Client: The target is a NIPSNAP domain-containing protein from Acidimicrobiia.

Target sequence: MSHLYEFRDYHFNGDFDAYKEWWKEGLAVLGARMDVLGVWFDCGIPARISGADPMPLPHGSANVTWVIRWDDLAQRDQTWEALQDNEEWIACAERHPGFEGYQHMSVRFLEQL

Starting binder: RRRERREARIRRRLRRLLREVLEAMKNPGDFDDKRIDRAFFDAFQLQDVLPGADPEFDAEARLVIQLLRLLLRRRRRRR

A model of the two together, with the target as the first chain:
């Protein structure tokens, strides 16, 4: 009945325009295999943080967020594991503007109210 | 049992990747920029499929990333 929601928050400080362009292909490949609810990019408005900053300087708050809906953790883990050797995903990743650009990555598992 | 075998497989992949990167630190010509980027991709994917309950796994994955950043800097300086 209830679903598992995976929230992925990244800070990418490489070529951000190339990264957004790459995401068009990335979303097509990933979306064929998982239920991606959305991908959002920093729009230039500074983050507003009250209390302790979970993504402290020098890298700052995440500038990319995307969300995936799963049946359960087993489906999620199996899908990501299968992608490790998937030739279409690997080829897509080879066109990525550089994985060195990820300064932090955070993955949260949430349930819906 | 299936979950334990899967986790063991992922951990072996990480250990193999770490050994390859350590060898590349000794023999800088073993990894070109494309192989370094593929190693970043592999390392991030491995972190993603084993939930972080094991501090030793997390430390090894972070070490791989740190070594790859150093190797990339060394290659770019030699150019």
């Amino acid at each position: 009945m209830s679903h598992l929601y995976e929230f992925r928050d990244y800070h990418f400080n490489g070529d951000f325009d190339a990264y957004k362009e790459w995401w068009k292909e990335g979303l097509a490949v990933l979306g064929a295999r998982m239920d991606v609810l959305g991908v959002w990019f920093d729009c230039g408005i500074p983050a507003r943080i009250s209390g302790a900053d979970p993504m402290p300087l020098p890298h700052g708050s995440a500038n990319v967020t995307w969300v995936i809906r799963w049946d359960d953790l087993a489906q999620r883990d199996q899908t990501w594991e299968a992608l490790q050797d998937n030739e279409e995903w690997i080829a897509c990743a080879e066109r990525h503007p550089g994985f060195e650009g990820y300064q932090h990555m955070s993955v949260r598992f949430l349930e819906q109210l | 049992r299936r979950r334990e075998r899967r986790e063991a497989r992922i951990r072996r992949r990480l250990r193999r990747l770490l050994r390859e990167v350590l060898e590349a630190m000794k023999n800088p010509g073993d990894f070109d920029d494309k192989r370094i980027d593929r190693a970043f991709f592999d390392a991030f994917q491995l972190q993603d499929v084993l939930p972080g309950a094991d501090p030793e796994f997390d430390a090894e994955a972070r070490l791989v990333i740190q070594l790859l950043r150093l190797l990339l800097r060394r290659r770019r300086r030699r150019r």

Consultant: Every structure and binding effect discussed here is inferred by computation, not measured.

Client: The first trial is R38Y+P51K. How does it fare?

Consultant: The predicted effect is strongly negative. Binder Arg38, in helix 2, only grazes target Ile90, and Pro51, in a loop, has no lasting contact. After the swaps there is no reliable bound pose, so the contacts cannot say which is responsible. The starting design remains the parent, the design that each trial builds on and is compared with.

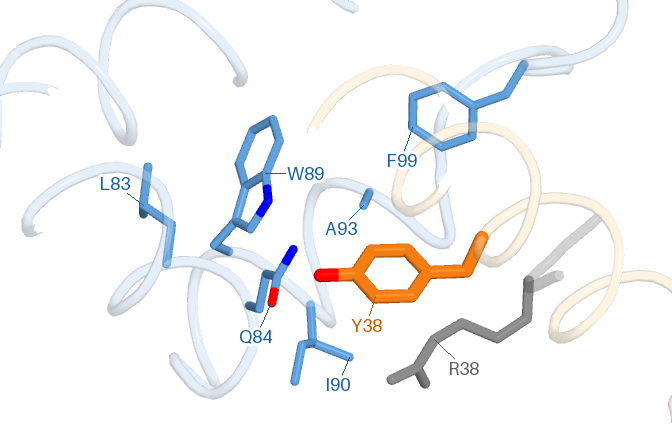
R38Y near target Trp89, Ile90 and Ala93, with the old side chain gray, the new one orange and target residues blue. The close-ups each come from a single predicted structure, whose polar contacts are dashed; a bond that most other predictions lack is treated as absent in the text.

Client: What about D33E+G52F?

Consultant: It outperforms in silico and becomes the parent. Neither binder position, 33 in helix 2 or 52 in the loop, holds a steady target contact before or after. Binder Asp37 now lies near the like charge of target Glu100, hardly an advantage, so the contacts leave the gain unexplained.

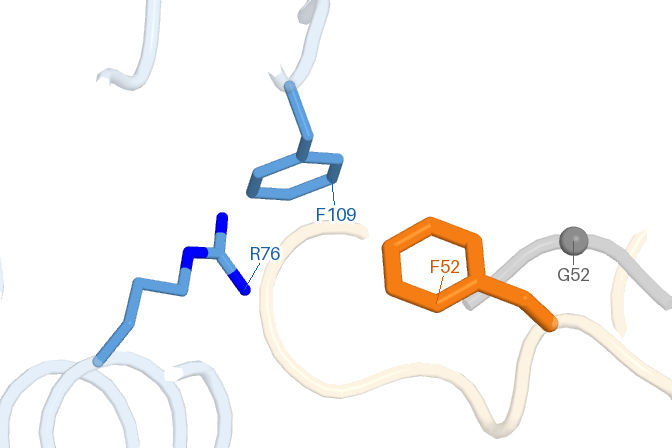
G52F with target Arg76 and Phe109.

Client: And Q45L+F52Y?

Consultant: The predicted effect is negative, so the parent stays. Binder Gln45, in helix 2, packs against target Gln84, makes a backbone hydrogen bond with it, and hydrogen-bonds to Trp89. Leucine rests against target Trp80 and Gln84 but loses both bonds and the link to Trp89, which may be the cost. Binder position 52 stays unengaged as tyrosine.

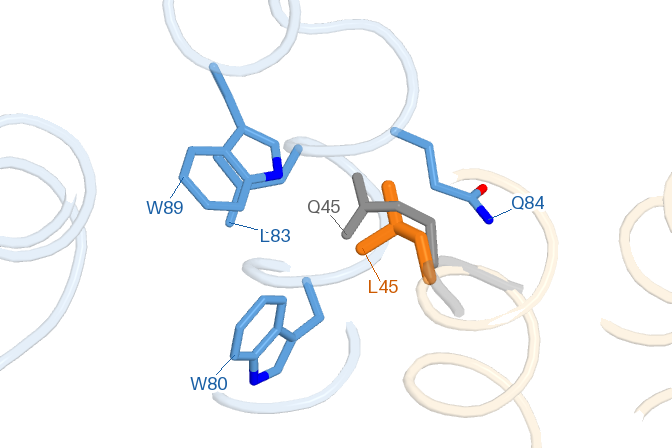
Q45L among target Trp80, Leu83, Gln84 and Trp89.

Client: How does D37I+Q45Y do?

Consultant: It underperforms badly in silico and is dropped. In the parent, binder Asp37 in helix 2 lies against target Gly98 and Phe99 and hydrogen-bonds to the Phe99 backbone. An isoleucine side chain cannot make that bond, and tyrosine may be too bulky at 45. With no dependable pose for the variant, both explanations are conjecture.

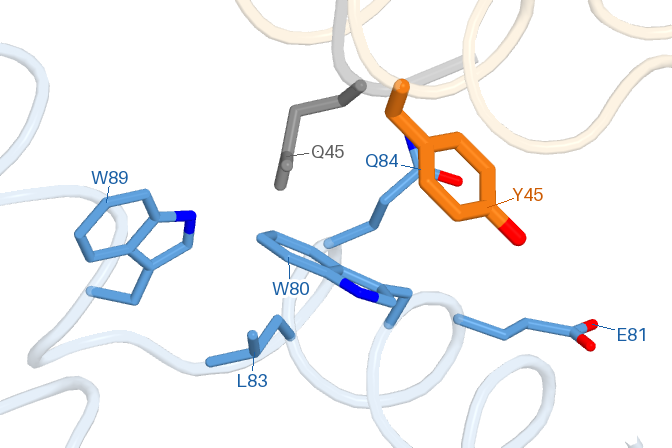
Q45Y with target Trp80, Gln84 and Trp89.

Client: What happens with Q45M+D48S?

Consultant: The predicted effect is positive, and this is the new parent. Binder Met45 trades glutamine's hydrogen bonds for packing against target Trp80, Leu83, Gln84 and Trp89, a largely nonpolar patch that plausibly suits a flexible, greasy chain.

Further along helix 2, binder Asp48 forms salt bridges with target Arg8 and Arg76 but sits near the like charge of Glu6. Serine sheds that repulsion along with the bridges, hydrogen-bonds to target Arg8, keeps the backbone bond with Arg76 and touches Trp80. Either swap could contribute.

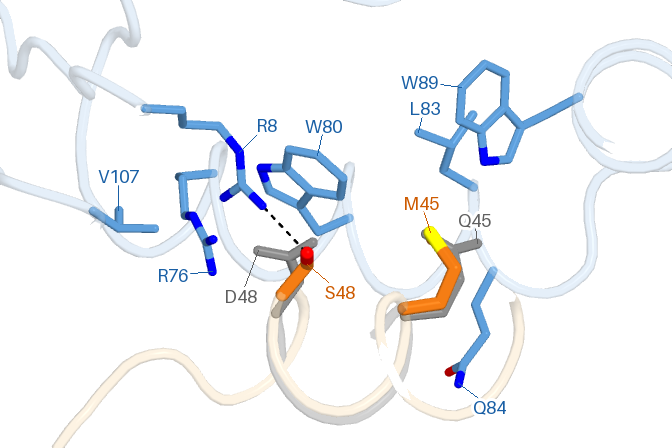
Q45M+D48S with target Arg8, Arg76, Trp80, Leu83, Gln84 and Trp89.

Client: What does F41M+V49K do?

Consultant: It underperforms by a wide margin in silico and is discarded. In the parent's helix 2, Phe41 nestles against target Trp89, Ile90, Ala93 and Phe99, and Val49 against Trp80, Glu81 and Gln84. Losing the ring or forcing a long, charged chain into valine's place could spoil that fit, but the variant has no credible pose to inspect.

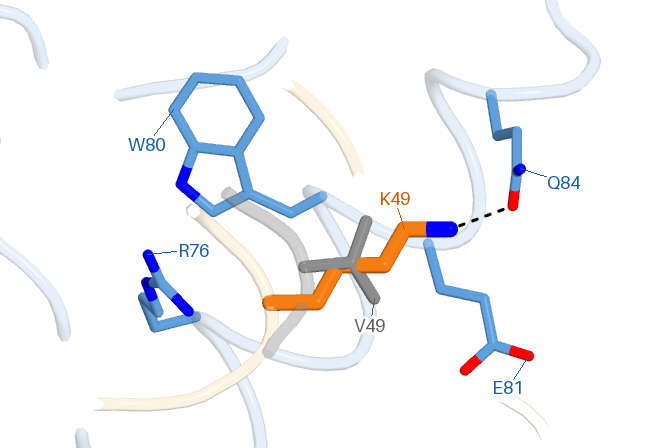
V49K with target Arg76, Trp80, Glu81 and Gln84.

Client: Next is M45Q+V64I.

Consultant: The predicted effect is sharply negative, and the parent stands. Binder Gln45 recovers its hydrogen bonds with target Gln84 and Trp89 but gives up methionine's packing on Trp80 and Leu83. Binder Pro51 also loses a contact that the parent makes with target Phe109. Position 64, in binder helix 3, has no steady contact either way, so I suspect the loss of methionine, though an effect within the binder is possible.

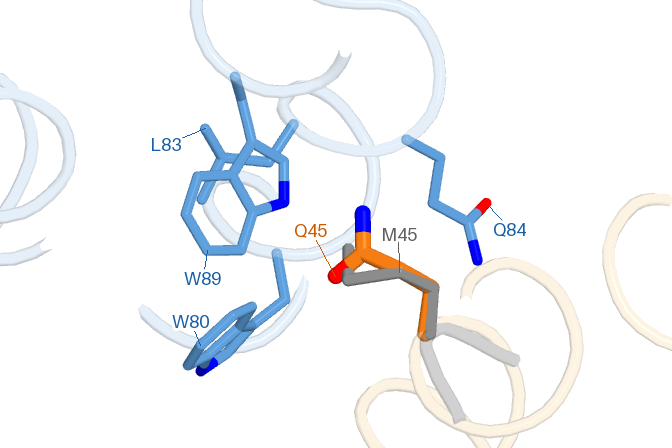
M45Q among target Trp80, Leu83, Gln84 and Trp89.

Client: And F40M+M45Q?

Consultant: This pair heavily underperforms in silico and is not kept. In binder helix 2, Met40 lies against target Phe99 and Glu100 just as Phe40 does. Gln45, however, only brushes the patch that methionine fills, which again points toward position 45 without clearing the other swap.

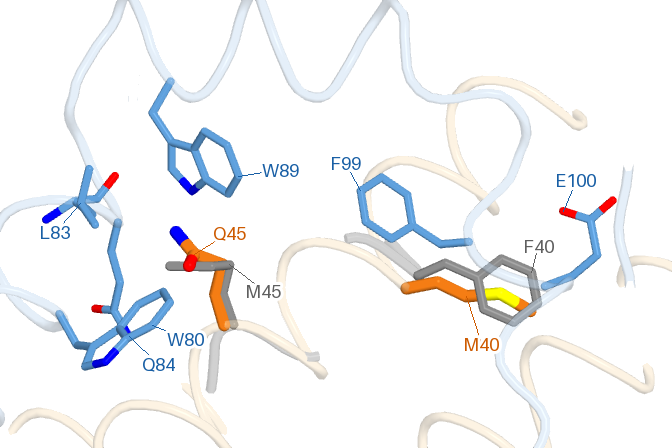
F40M+M45Q with target Trp80, Leu83, Gln84, Trp89, Phe99 and Glu100.

Client: How about I10T+D54S?

Consultant: The predicted effect is positive, and both swaps join the parent. In binder helix 1, Ile10 has no steady contact and threonine just skims target Glu81, while loop position 54 stays unengaged. Binder Arg6 moves its salt bridge from target Asp77 to Glu81. These small shifts do not clearly account for the improvement.

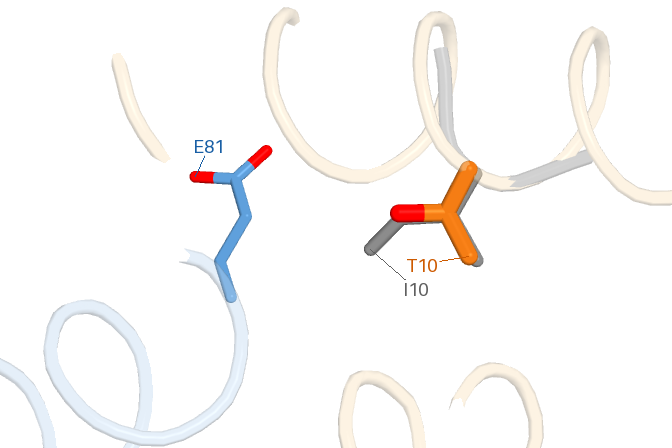
I10T beside target Glu81.

Client: What comes of M45Q+S48D?

Consultant: It greatly underperforms in silico, so the parent keeps Met45 and Ser48. Binder Gln45 hardly reaches the patch around target Trp80. Binder Asp48 regains a salt bridge with target Arg8 but lacks serine's contact with Trp80, and binder Phe41 slips off target Ile90. Close packing seems to be worth more here than the charge pair.

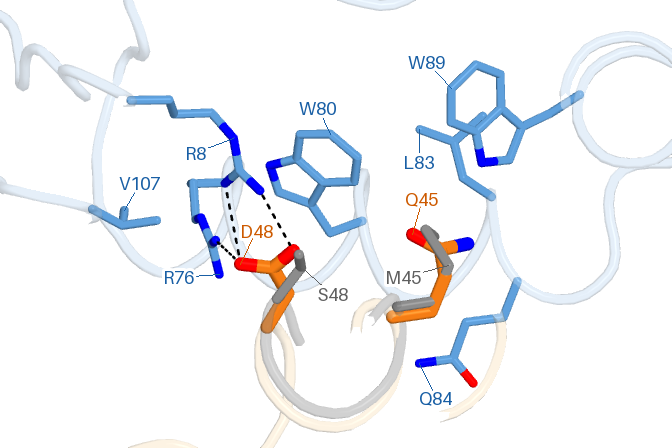
M45Q+S48D with target Arg8, Arg76, Trp80, Leu83, Gln84 and Trp89.

Client: And F52L+R76H?

Consultant: The predicted effect is negative and large, and neither swap is kept. In the current parent, binder Phe52 does rest against target Phe109, and the binder's own Arg76, in helix 3, forms a salt bridge with target Glu100. Both contacts vanish. Leucine has no aromatic ring, and histidine is shorter than arginine and mostly uncharged, so either could be costly.

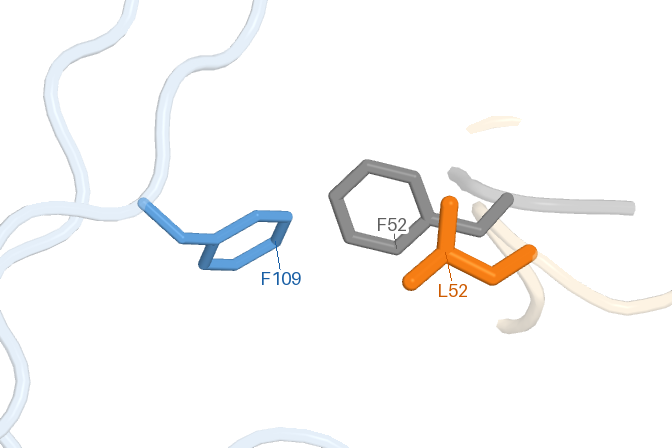
F52L beside target Phe109.

Client: What about R13K+F44Y?

Consultant: The predicted effect is neutral, leaving the parent in place. In binder helix 1, Arg13 packs against target Gln84 and forms a salt bridge with Asp85, whereas lysine only grazes them. In helix 2, Tyr44 keeps phenylalanine's packing on target Phe99, Tyr102 and Met105. The bridge appears dispensable here, unless the swaps offset each other.

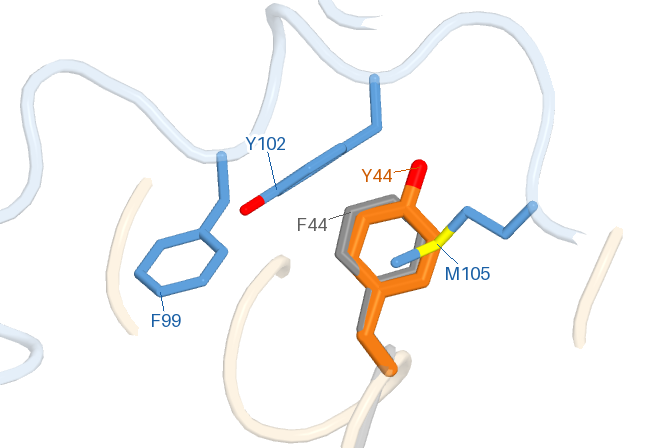
F44Y with target Phe99, Tyr102 and Met105.

Client: How does R6E+R9N fare?

Consultant: It underperforms in silico and is set aside. Binder Arg6 and Arg9, in helix 1, both form salt bridges with target Glu81. Glu6 puts a negative charge beside that acid, and Asn9 makes no lasting contact. Replacing attraction with repulsion is the likely reason.

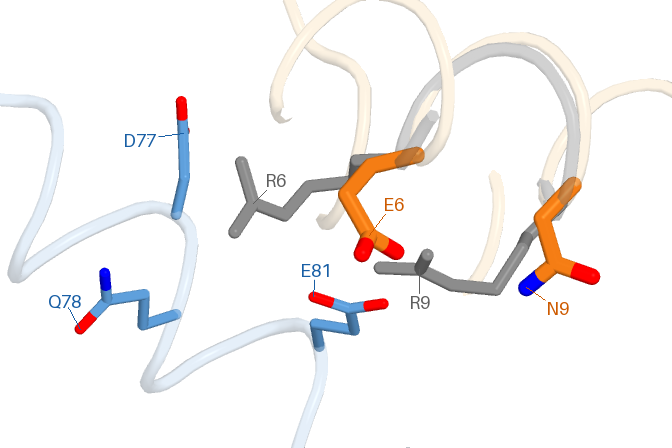
R6E+R9N with target Asp77, Gln78 and Glu81.

Client: And G29D+R69Y?

Consultant: It performs on a par with the parent in silico and is not adopted. Binder Arg69, in helix 3, hydrogen-bonds to the backbone of target Glu100 and Tyr102. Tyrosine preserves those bonds and adds packing on Glu100, suggesting that this site does not require a charge. Binder loop position 29 has no steady contact with either residue in place.

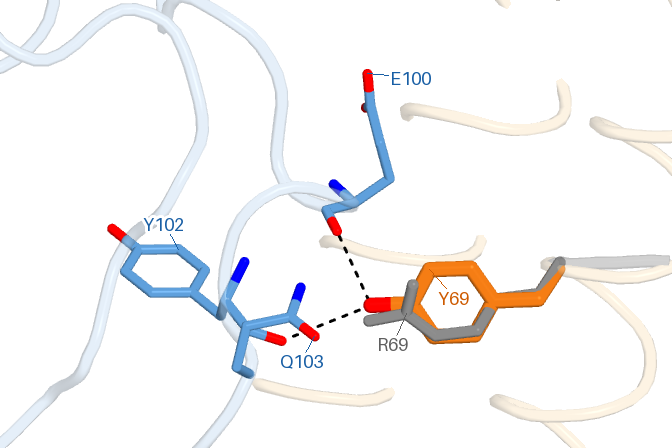
R69Y with target Glu100, Tyr102 and Gln103.

Client: What does R13N+R69M give?

Consultant: A strongly negative predicted effect, so the parent is unchanged. Binder Asn13 loses target Gln84 and Asp85. Met69 lies against target Glu100, but its side chain cannot donate hydrogen bonds to the backbone there, and binder Asp37 also loses its bond to target Phe99. Since Lys13 and Tyr69 appear tolerated, I lean toward the missing backbone bonds as the cause, though Asn13 may share the blame.

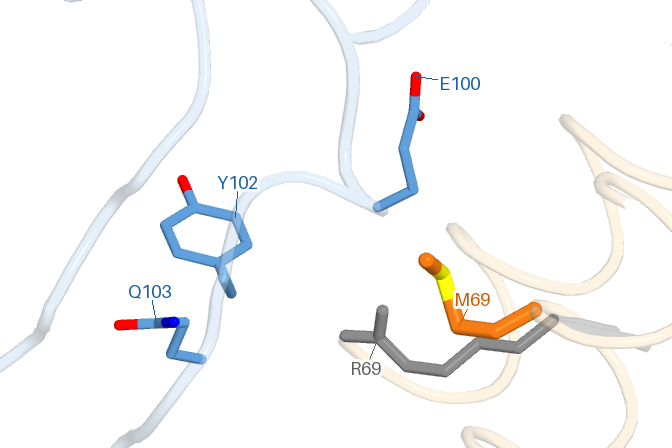
R69M with target Glu100, Tyr102 and Gln103.

Client: Then M45Q+P55E?

Consultant: The pair underperforms in silico and is not carried forward. Binder Gln45 keeps only target Trp89 from methionine's patch, while binder Phe41 leaves target Ile90 and Phe52 leaves Phe109. Position 55, in binder helix 3, is unengaged before and after, so thinner packing around 45 is a plausible cause.

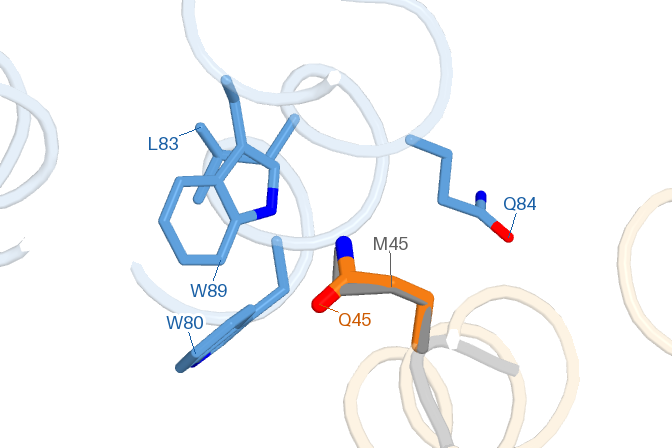
M45Q among target Trp80, Leu83, Gln84 and Trp89.

Client: How about R2Y+M45I?

Consultant: The predicted effect is severely negative, and the parent stays. Binder Arg2, in helix 1, only skims target Gln78, whereas Met45 is well packed. Shorter, branched isoleucine may fit that patch poorly, but no trustworthy pose emerges to confirm it.

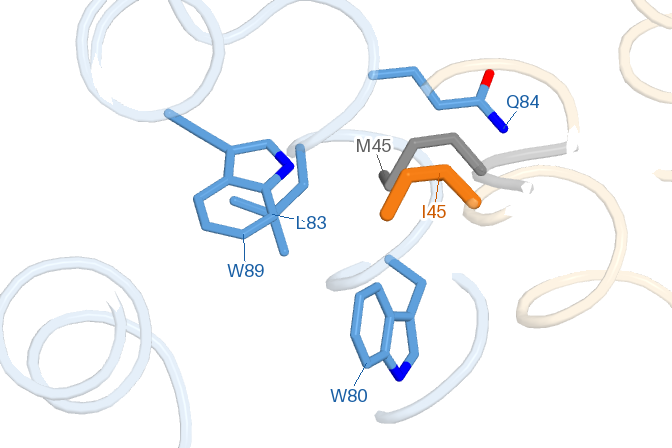
M45I among target Trp80, Leu83, Gln84 and Trp89.

Client: And F44M+L46I?

Consultant: There is no appreciable predicted change, so the parent is retained. Binder Met44 keeps the packing on target Phe99, Tyr102 and Met105 and adds Tyr10, suggesting that a ring is optional there. Binder position 46, also in helix 2, only brushes target Gln84 as either leucine or isoleucine.

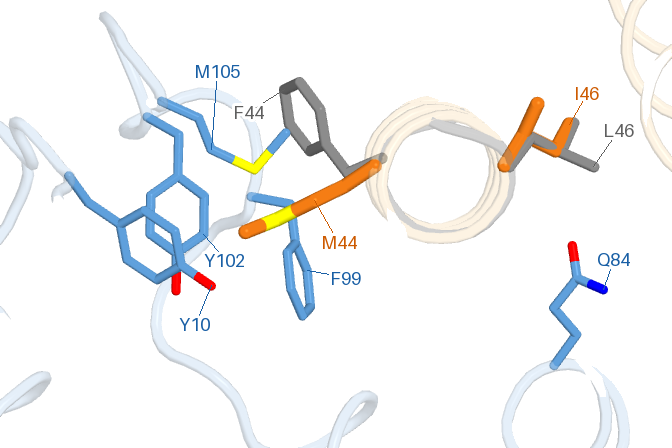
F44M+L46I with target Tyr10, Gln84, Phe99, Tyr102 and Met105.

Client: Which design is best overall?

Consultant: The one carrying I10T+D33E+Q45M+D48S+G52F+D54S. It far outperforms the starting design in silico, and its interface is predicted with confidence.

Final binder: RRRERREARTRRRLRRLLREVLEAMKNPGDFDEKRIDRAFFDAFMLQSVLPFASPEFDAEARLVIQLLRLLLRRRRRRR

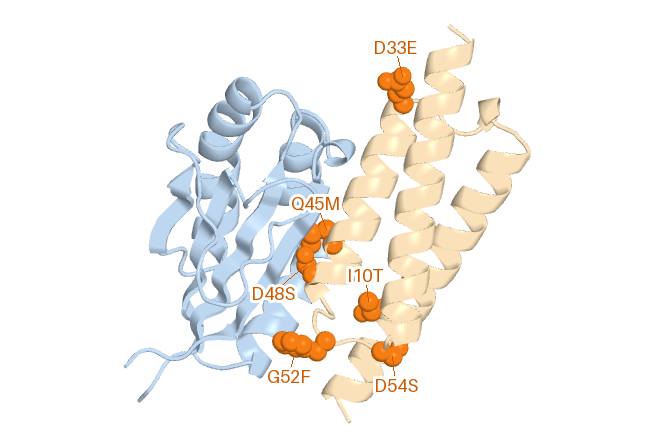
The whole final complex, with the target pale blue, the binder pale orange and side chains that differ from the start as orange spheres.

Client: What does this target want from a binder?

Consultant: The predictions favor a closely packed helix 2, with the caution that every swap comes paired with another. The most consistent preference is for binder Met45 against target Trp80, Leu83, Gln84 and Trp89, accompanied by small, polar Ser48 near target Arg8. Binder Phe40, Phe41 and Val49 extend that packing, and position 44 appears to accept phenylalanine, tyrosine or methionine. In the loop, Pro51 and Phe52 cover target Phe109.

Around this core, the predictions favor positive charges at binder positions 6 and 9 facing target Glu81, and at 76 facing target Glu100. They also favor hydrogen bonds to the target backbone from binder Asp37 and from a donor at 69, either arginine or tyrosine. Arginine or lysine seems to serve at 13.

They argue against glutamine, branched chains or tyrosine at binder position 45, an acid at 6, lysine at 49, and any swap that strips away the backbone hydrogen bonds along target Phe99 to Tyr102.